# Substitutions in a minibinder against FliJ

The target is the flagellar export protein FliJ from Oscillospiraceae.

Target sequence: MARPKKARNFDEELMKVEAQITRHKNTIVELEETRKQIVREKQQSELSAVYQTISDSGMSIDQVISLIRQQSGEGESRAS

Starting binder sequence: GGLSSASVISILTTIIAALLSAVLGMLPMIDALEEKVEKIKEEAEDDDDDDEEEAEEEVEELKEEIERLQSSFSSAVRDLIRNLRALKALNS

Structure prediction before any mutation:
């Protein structure tokens, strides 16, 4: 009777688990990059909607710049 | 509009300015946090010592902050559009 009884090969068990960990890590990296890209595209789309709404409101580029400066803290820089 | 329309327009303009500043300011903040996460991961990968557990905790904290900012960005955009539309209605 050859040794058909299964002896635990801890090195083989570790190697299998480590391969699974590597596979899942690679999947996580890919999903995280995909998530970042989707969030970027969502943010750009939302920002584009803001600019479109500004344009629809009749605001000029000068008014937009003034709004940005008012809230950036530079609006306190007085020339007079 | 009436006289109250001028007061409402002034209030809306102030709110819009604040929201626009917040919206535009959140994007570089999110970028900076994401860049910091990547730097921490790179340092942990290269060093492979007792800093790895500390790095994982810091990365998790930063990811939570990023998620809060992303949620705040979307909320600020929604509020900004609402106020811009209100301003347009008063000027029409």
């Amino acid at each position: 009777m050859a040794r058909p009884k299964k002896a635990r090969n801890f090195d083989e068990e570790l190697m299998k688990v480590e391969a699974q960990i590597t596979r899942h890590k690679n999947t996580i990296v890919e999903l995280e990059e995909t998530r970042k890209q989707i969030v970027r595209e969502k943010q750009q789309s939302e920002l584009s909607a803001v600019y479109q709404t500004i344009s629809d409101s009749g605001m000029s580029i000068d008014q937009v710049i003034s709004l940005i400066r008012q809230q950036s803290g530079e609006g306190e820089s007085r020339a007079s | 509009g009436g006289l109250s329309s001028a007061s409402v327009i002034s209030i809306l303009t102030t709110i819009i300015a604040a929201l626009l500043s917040a919206v535009l300011g959140m994007l570089p903040m999110i970028d900076a946090l994401e860049e910091k996460v990547e730097k921490i991961k790179e340092e942990a990968e290269d060093d492979d010592d007792d800093d790895e557990e500390e790095a994982e905790e810091e990365v998790e904290e930063l990811k939570e902050e990023i998620e809060r900012l992303q949620s705040s960005f979307s909320s600020a955009v929604r509020d900004l559009i609402r106020n811009l539309r209100a301003l347009k209605a008063l000027n029409s």

All structures and binding effects here are model predictions, and experiments could show something different.

1. In silico, L20→Y with S74→R should sharply lower affinity for the target. In the starting binder, our incumbent, L20 on helix 1 rests against target I68, and S74 on helix 2 hydrogen-bonds to target K42 and E46. The mutant cannot be placed reliably on the target. Both new side chains are larger and may not fit, but either could be responsible.

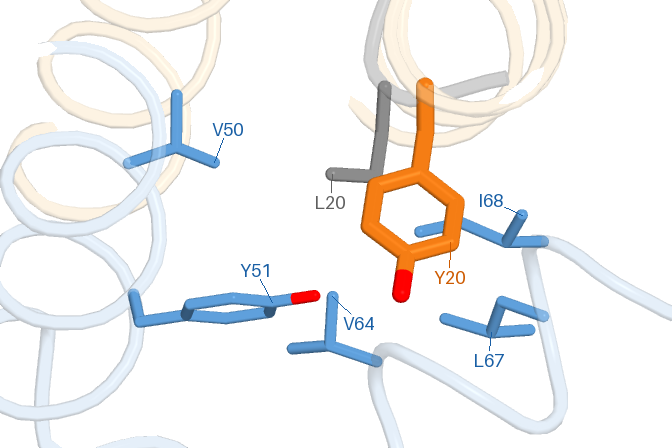
Binder L20→Y near target V50, Y51, V64, L67 and I68, with the old side chain gray, the new one orange and target residues blue. Each close-up shows one of several predicted models, with close polar atoms joined by dashes; a bond that most other predictions lack is treated as absent in the text.

2. E67→K in the binder leaves predicted binding about as it is. Binder E67, on helix 2, only grazes target R35. The lysine brings a like charge near that arginine, and the salt bridge from binder K41 to target E32 disappears. Both changes look unfavorable, so the contacts do not explain the tolerance. The incumbent stays.

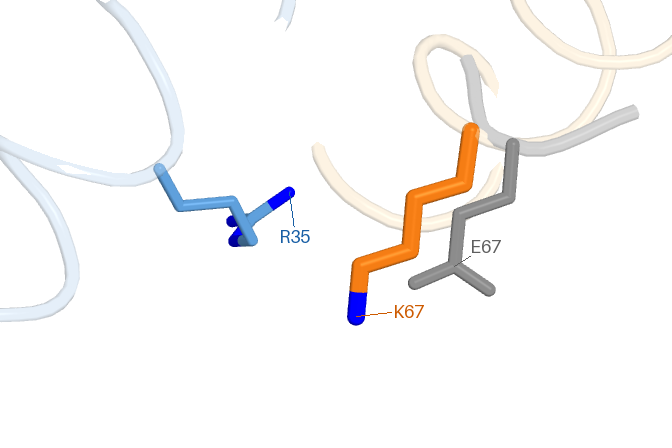
Binder E67→K beside target R35.

3. The expectation is that L24→N, E38→D, Q70→Y and L84→F together weaken binding greatly. In the incumbent, L24 lightly touches target L47, Y51 and I68, and E38 forms a salt bridge with target K36. Binder Q70 hydrogen-bonds to target R35 and lies against V39, while binder L84 sits among target T53, I54 and M59. With no trustworthy complex for the mutant, we cannot divide the blame among these sites.

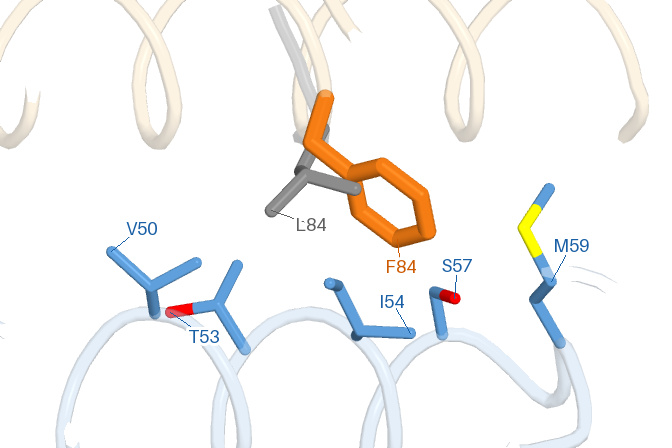
Binder L84→F with target V50, T53, I54, S57 and M59.

4. If V77→K is applied to the binder, predicted binding goes down steeply. V77, on helix 2, nestles against target E46 and V50. A lysine might seem a good partner for E46, yet the mutant finds no dependable binding position. The likely reason is that this site needs a compact nonpolar group, and a long, charged side chain is costly to bury against V50.

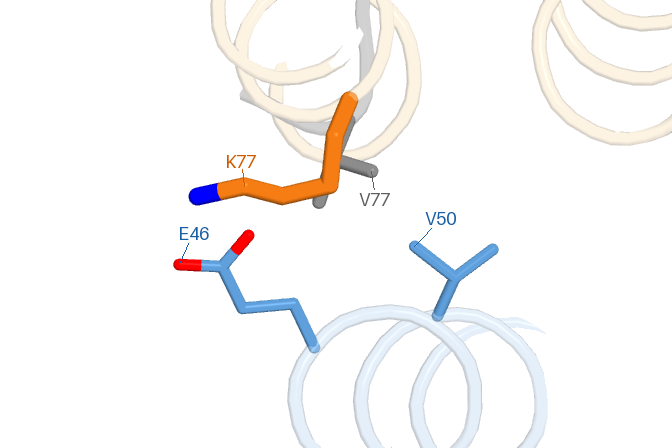
Binder V77→K with target E46 and V50.

5. Evaluated computationally, R85→Q neither helps nor hurts binding appreciably. Arginine and glutamine at this helix 2 position both just brush target T53. The positive charge apparently contributes little at the margin of the interface, and the incumbent is kept.

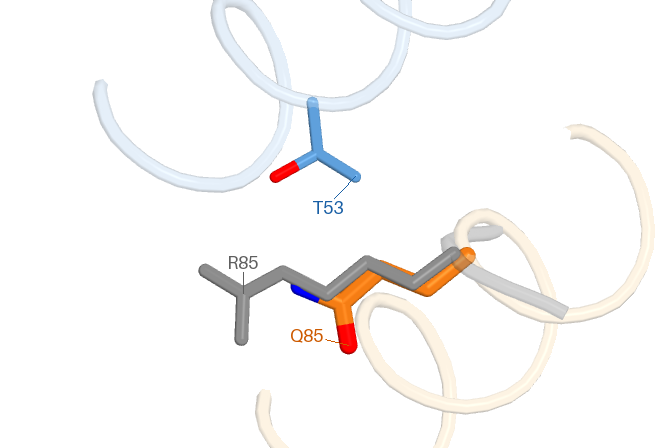
Binder R85→Q beside target T53.

6. In silico, S74→R with K88→P should lower affinity by a wide margin. Binder S74 hydrogen-bonds to target K42 and E46, and binder K88 lies against target D56 and S57. The mutant has no convincing bound arrangement. Arginine could crowd the serine's site and repel K42, while proline could disrupt the end of helix 2. S74→R also appears in mutant 1, which makes it suspect, but neither mutant isolates it.

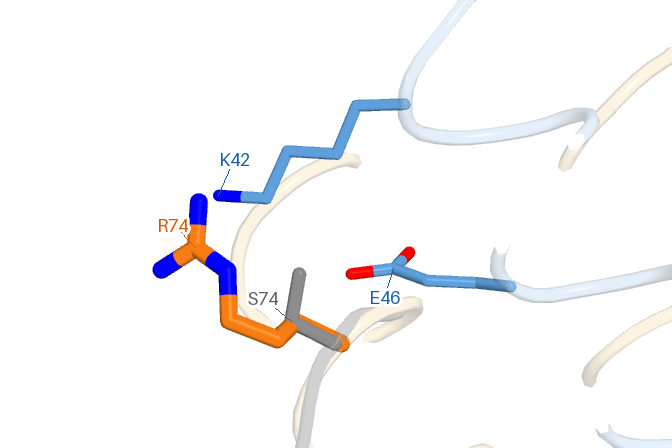
Binder S74→R with target K42 and E46.

7. L80→I in the binder leaves computed binding essentially unchanged. Both side chains reach from helix 2 to meet target V50. They are equally large and similarly hydrophobic, so this contact seems indifferent to where the chain branches. The incumbent keeps its leucine.

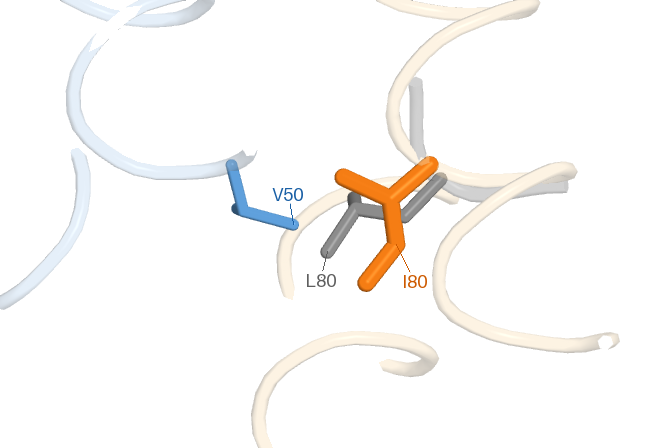
Binder L80→I beside target V50.

8. The prediction is that S21→A with L84→Y weakens binding severely. On helix 1, position 21 trades a faint contact with target Q71 for an equally faint one with I68. At position 84, tyrosine keeps target T53 and reaches S57, but gives up the leucine's hydrophobic partners I54 and M59. Binder A17 also loses target L67, and binder K88 loses target D56. A ring too bulky for the site could explain this, although the alanine's share is unknown.

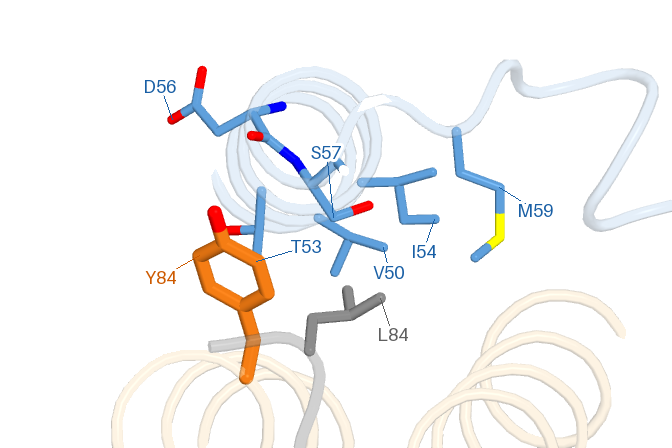
Binder L84→Y with target V50, T53, I54, D56, S57 and M59.

9. If R85→Y is applied, binding is expected to stay roughly flat. Tyrosine settles more fully against target T53 than arginine does. Elsewhere, binder I16 gains contact with target M59 while binder L20 loses target I68. Together with mutant 5, this suggests that position 85 accepts quite different side chains without rewarding them. The incumbent stands.

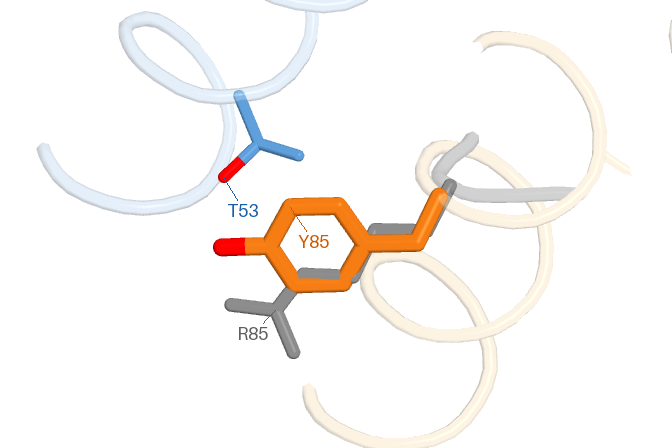
Binder R85→Y beside target T53.

10. Binding is modelled for A18→V, L24→D, L27→A and L84→K, which together hurt it badly. In the incumbent, A18 skims target Q71, L24 skims target L47, Y51 and I68, L27 leans on target Q43, and L84 meets target T53, I54 and M59. No reliable complex emerges for the mutant. Placing charges at 24 and 84, both facing hydrophobic residues, is a plausible cause, but the other substitutions may contribute.

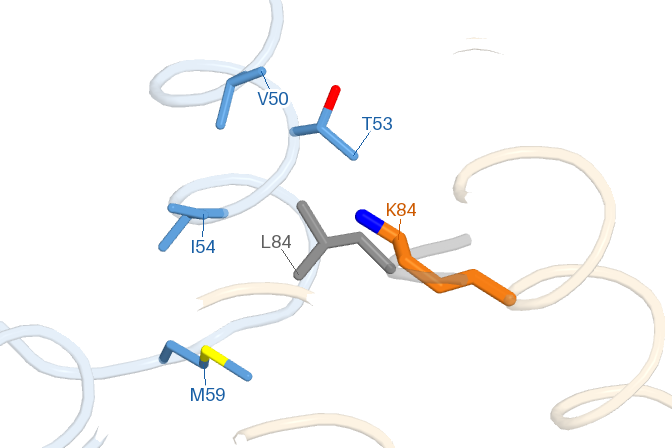
Binder L84→K, laid onto the incumbent's pose, with target V50, T53, I54 and M59.

11. In silico, Q70→E should raise affinity for the target. The glutamine on helix 2 hydrogen-bonds to target R35 and rests on V39. Glutamate, nearly identical in shape, keeps the V39 contact and turns the hydrogen bond into a salt bridge. The gain probably comes from adding a complementary charge without disturbing the fit. This mutant becomes the incumbent, and E70 is carried forward.

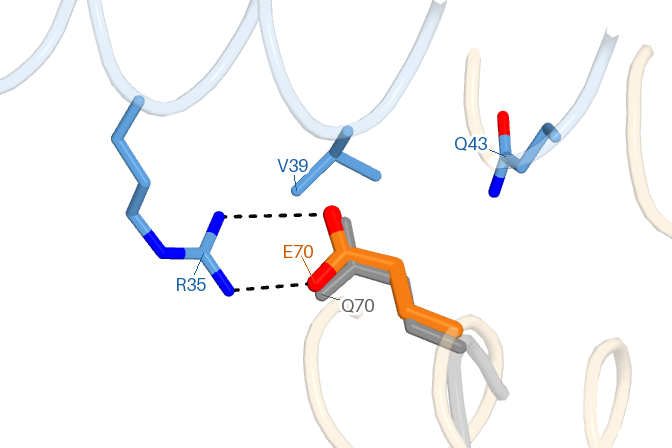
Binder Q70→E with target R35, V39 and Q43.

12. L84→Y in the binder, this time alone, greatly weakens predicted binding. In the current incumbent, leucine contacts target T53 and I54. Tyrosine keeps both and adds S57 and M59, while binder K88 again loses target D56. Touching more of the target clearly need not mean fitting it better. The contacts do not fully explain so large a drop, but the ring may crowd this end of helix 2. Tyrosine alone could thus account for mutant 8.

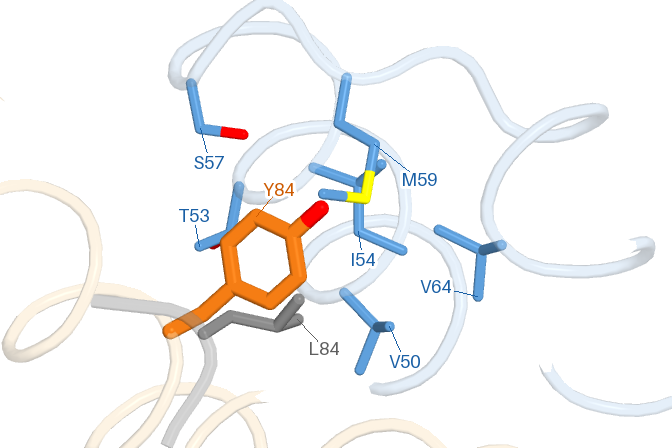
Binder L84→Y with target V50, T53, I54, S57, M59 and V64.

13. The expectation is that E70→R with L80→I weakens binding. Arginine still lies against target V39 and gains a hydrogen bond to Q43, but the salt bridge with R35 is gone. Binder K41 also loses its bridge to target E32, though a like-charge approach between binder E38 and target E33 is relieved. Isoleucine keeps target V50 and was neutral in mutant 7, so the charge reversal at 70 is the probable cause. The incumbent remains.

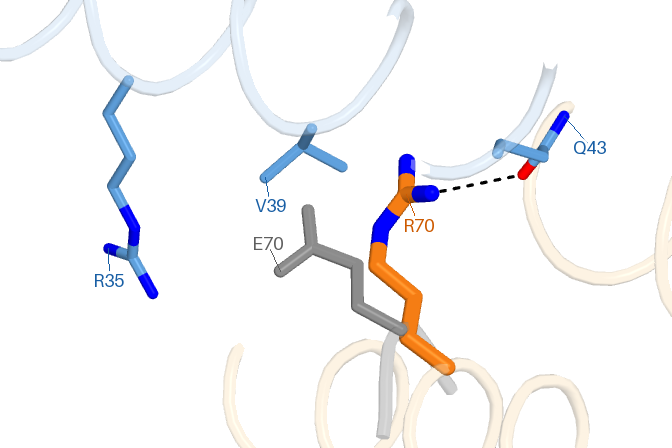
Binder E70→R with target R35, V39 and Q43.

14. If L27→K, E70→I, F73→Y and L80→S are applied, predicted binding falls a long way. In the incumbent, L27 contacts target Q43, E70 pairs with target R35 and covers V39, F73 lies on target Q43 and E46, and L80 meets target V50. The mutant cannot be positioned with any certainty. It removes the acid opposite R35 and makes several nonpolar contacts more polar, so no single substitution can be blamed.

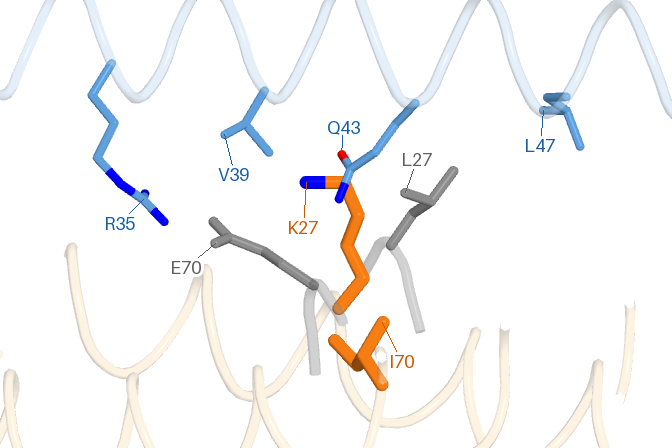
Binder E70→I and L27→K, laid onto the incumbent's pose, with target R35, V39, Q43 and L47.

15. Evaluated computationally, L3→G, T13→Q, E42→K and E52→K together make no real difference to binding. Binder positions 3, 42 and 52 have no lasting contact with the target before or after, which probably explains why even charge reversals pass unnoticed. On helix 1, the longer Q13 lies against target L67, which threonine scarcely reaches, but no net benefit follows. None of these substitutions is kept.

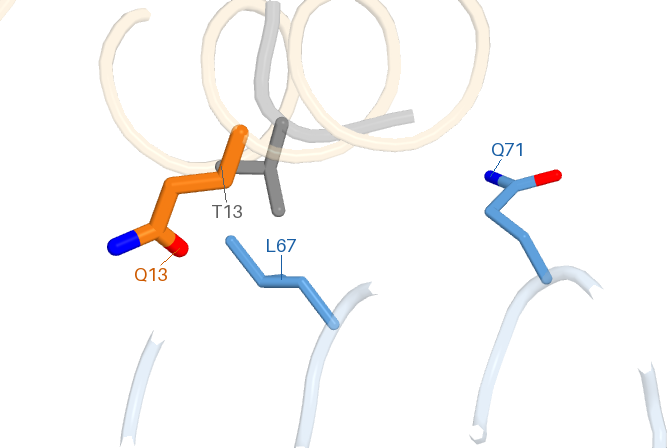
Binder T13→Q with target L67 and Q71.

16. In silico, T13→E with S75→A should not noticeably alter affinity. Like glutamine, glutamate at 13 makes fuller contact with target L67, presumably through the nonpolar part of its side chain. Binder position 75 stays clear of the target either way. Closer contact with L67 again seems insufficient, and the incumbent is unchanged.

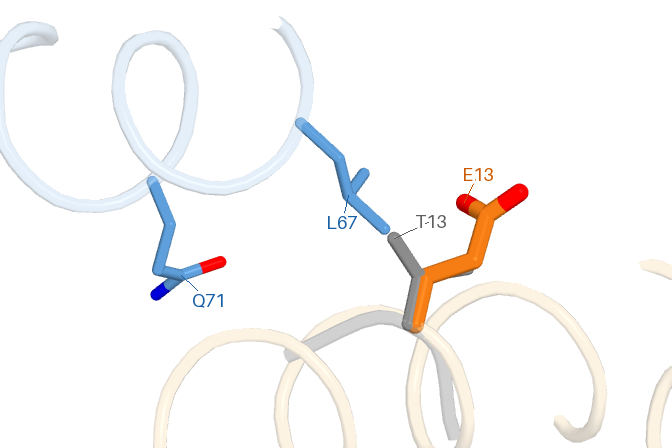
Binder T13→E with target L67 and Q71.

17. L24→I with L87→W in the binder strengthens predicted binding. On helix 1, position 24 stays hydrophobic but switches from target L47 to I68. Near the end of helix 2, L87 hardly reaches target M59, whereas tryptophan spreads across S57, M59 and Q63. There seems to be room for a large ring here, unlike at 84. The added surface is an attractive explanation, but the isoleucine may also help. Both substitutions enter the new incumbent.

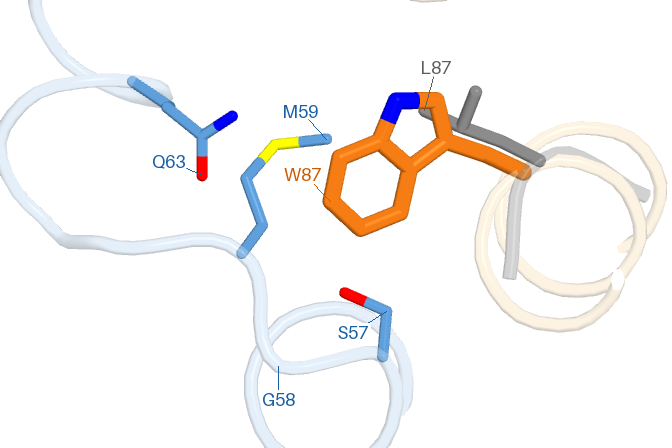
Binder L87→W with target S57, G58, M59 and Q63.

18. The prediction is that I81→A weakens binding. Isoleucine on helix 2 fills the space against target A49, V50 and T53, and alanine is too short to hold any of them. Binder F73 also loses target L47, and binder S74 loses its hydrogen bond to target E46. On helix 1, I16 gains target M59, L20 gains target Y51, and S21 shifts from target Q71 to I68. These adjustments apparently cannot replace the missing hydrophobic bulk, so I81 stays.

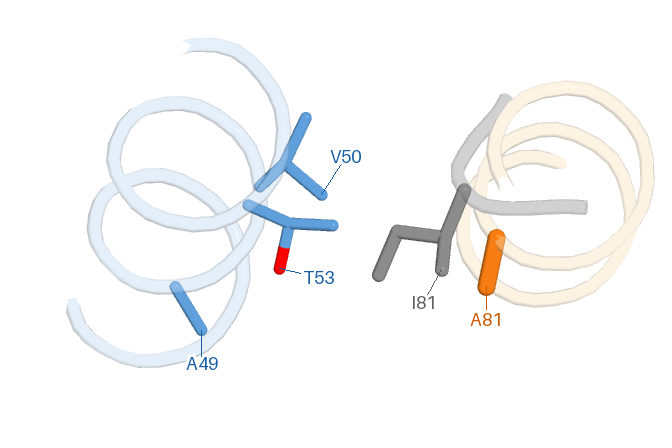
Binder I81→A with target A49, V50 and T53.

19. If T13→E, A17→G, I30→Q and E67→Y are applied, predicted binding goes up. Binder E13 lies against target L67 and hydrogen-bonds to Q63, while G17 largely gives up the alanine's contacts with target L67 and Q71. Binder Q30 turns a marginal contact with target Q43 into a hydrogen bond, and binder Y67 rests on target R35, which glutamate only grazed. Binder W87 gains target G58, and binder L27 loses target Q43. T13→E brought no gain in mutant 16, where the Q63 bond was absent, and no substitution is isolated here. The credit belongs to the set, and all four are carried forward.

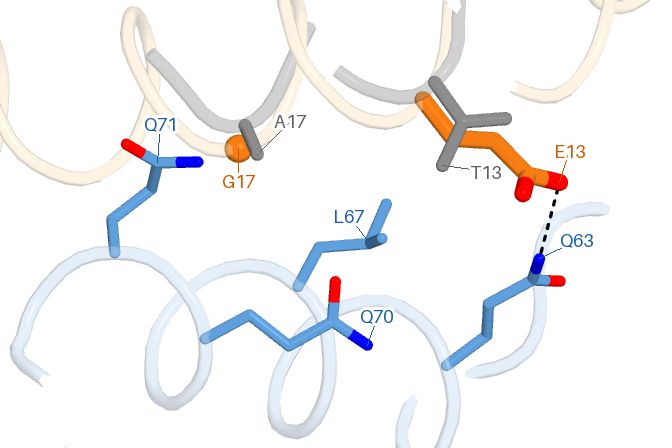
Binder A17→G and T13→E with target Q63, L67, Q70 and Q71.

Mutant 19 is the best design overall, with a confidently modelled interface and much stronger predicted binding than the start. It carries T13→E, A17→G, L24→I, I30→Q, E67→Y, Q70→E and L87→W.

Final binder sequence: GGLSSASVISILETIIGALLSAVIGMLPMQDALEEKVEKIKEEAEDDDDDDEEEAEEEVEELKEEIYRLESSFSSAVRDLIRNLRAWKALNS

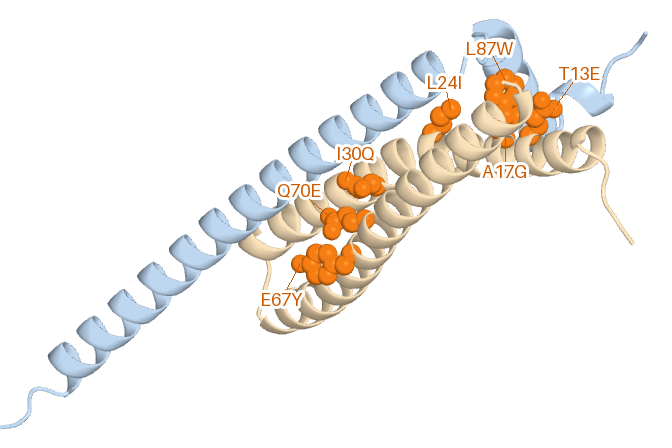
The whole final complex, with the target pale blue, the binder pale orange and side chains that differ from the start as orange spheres.

Against FliJ, the predictions favor a well-fitted nonpolar stripe along binder helix 2, facing the target from Q43 to M59. The firmest evidence supports a compact valine at 77, the bulk of isoleucine at 81, and leucine rather than tyrosine at 84. Position 80 accepts leucine or isoleucine. F73 belongs to the same stripe, though it is never changed alone. On helix 1, binder I16, L20 and I24 cover target L67 and I68, and the I24 and W87 pair is favored over leucines, with the tryptophan lying across the target's G58–M59 loop.

Among polar contacts, the clearest predicted preference is for glutamate at binder 70, opposite target R35. The best design also retains binder S74 between target K42 and E46, binder K41 and K63 against target E32, and binder K88 against target D56 and S57. Binder E13, Q30 and Y67, facing target Q63, Q43 and R35 respectively, are supported only as a group with G17. Position 85 and residues away from the interface offer little to gain.

The predictions argue against lysine at 77, alanine at 81, tyrosine at 84 and, very probably, arginine at 70. Arginine at 74, polar or charged residues at 24, phenylalanine or lysine at 84, and proline at 88 also deserve caution, although they appear only alongside other substitutions.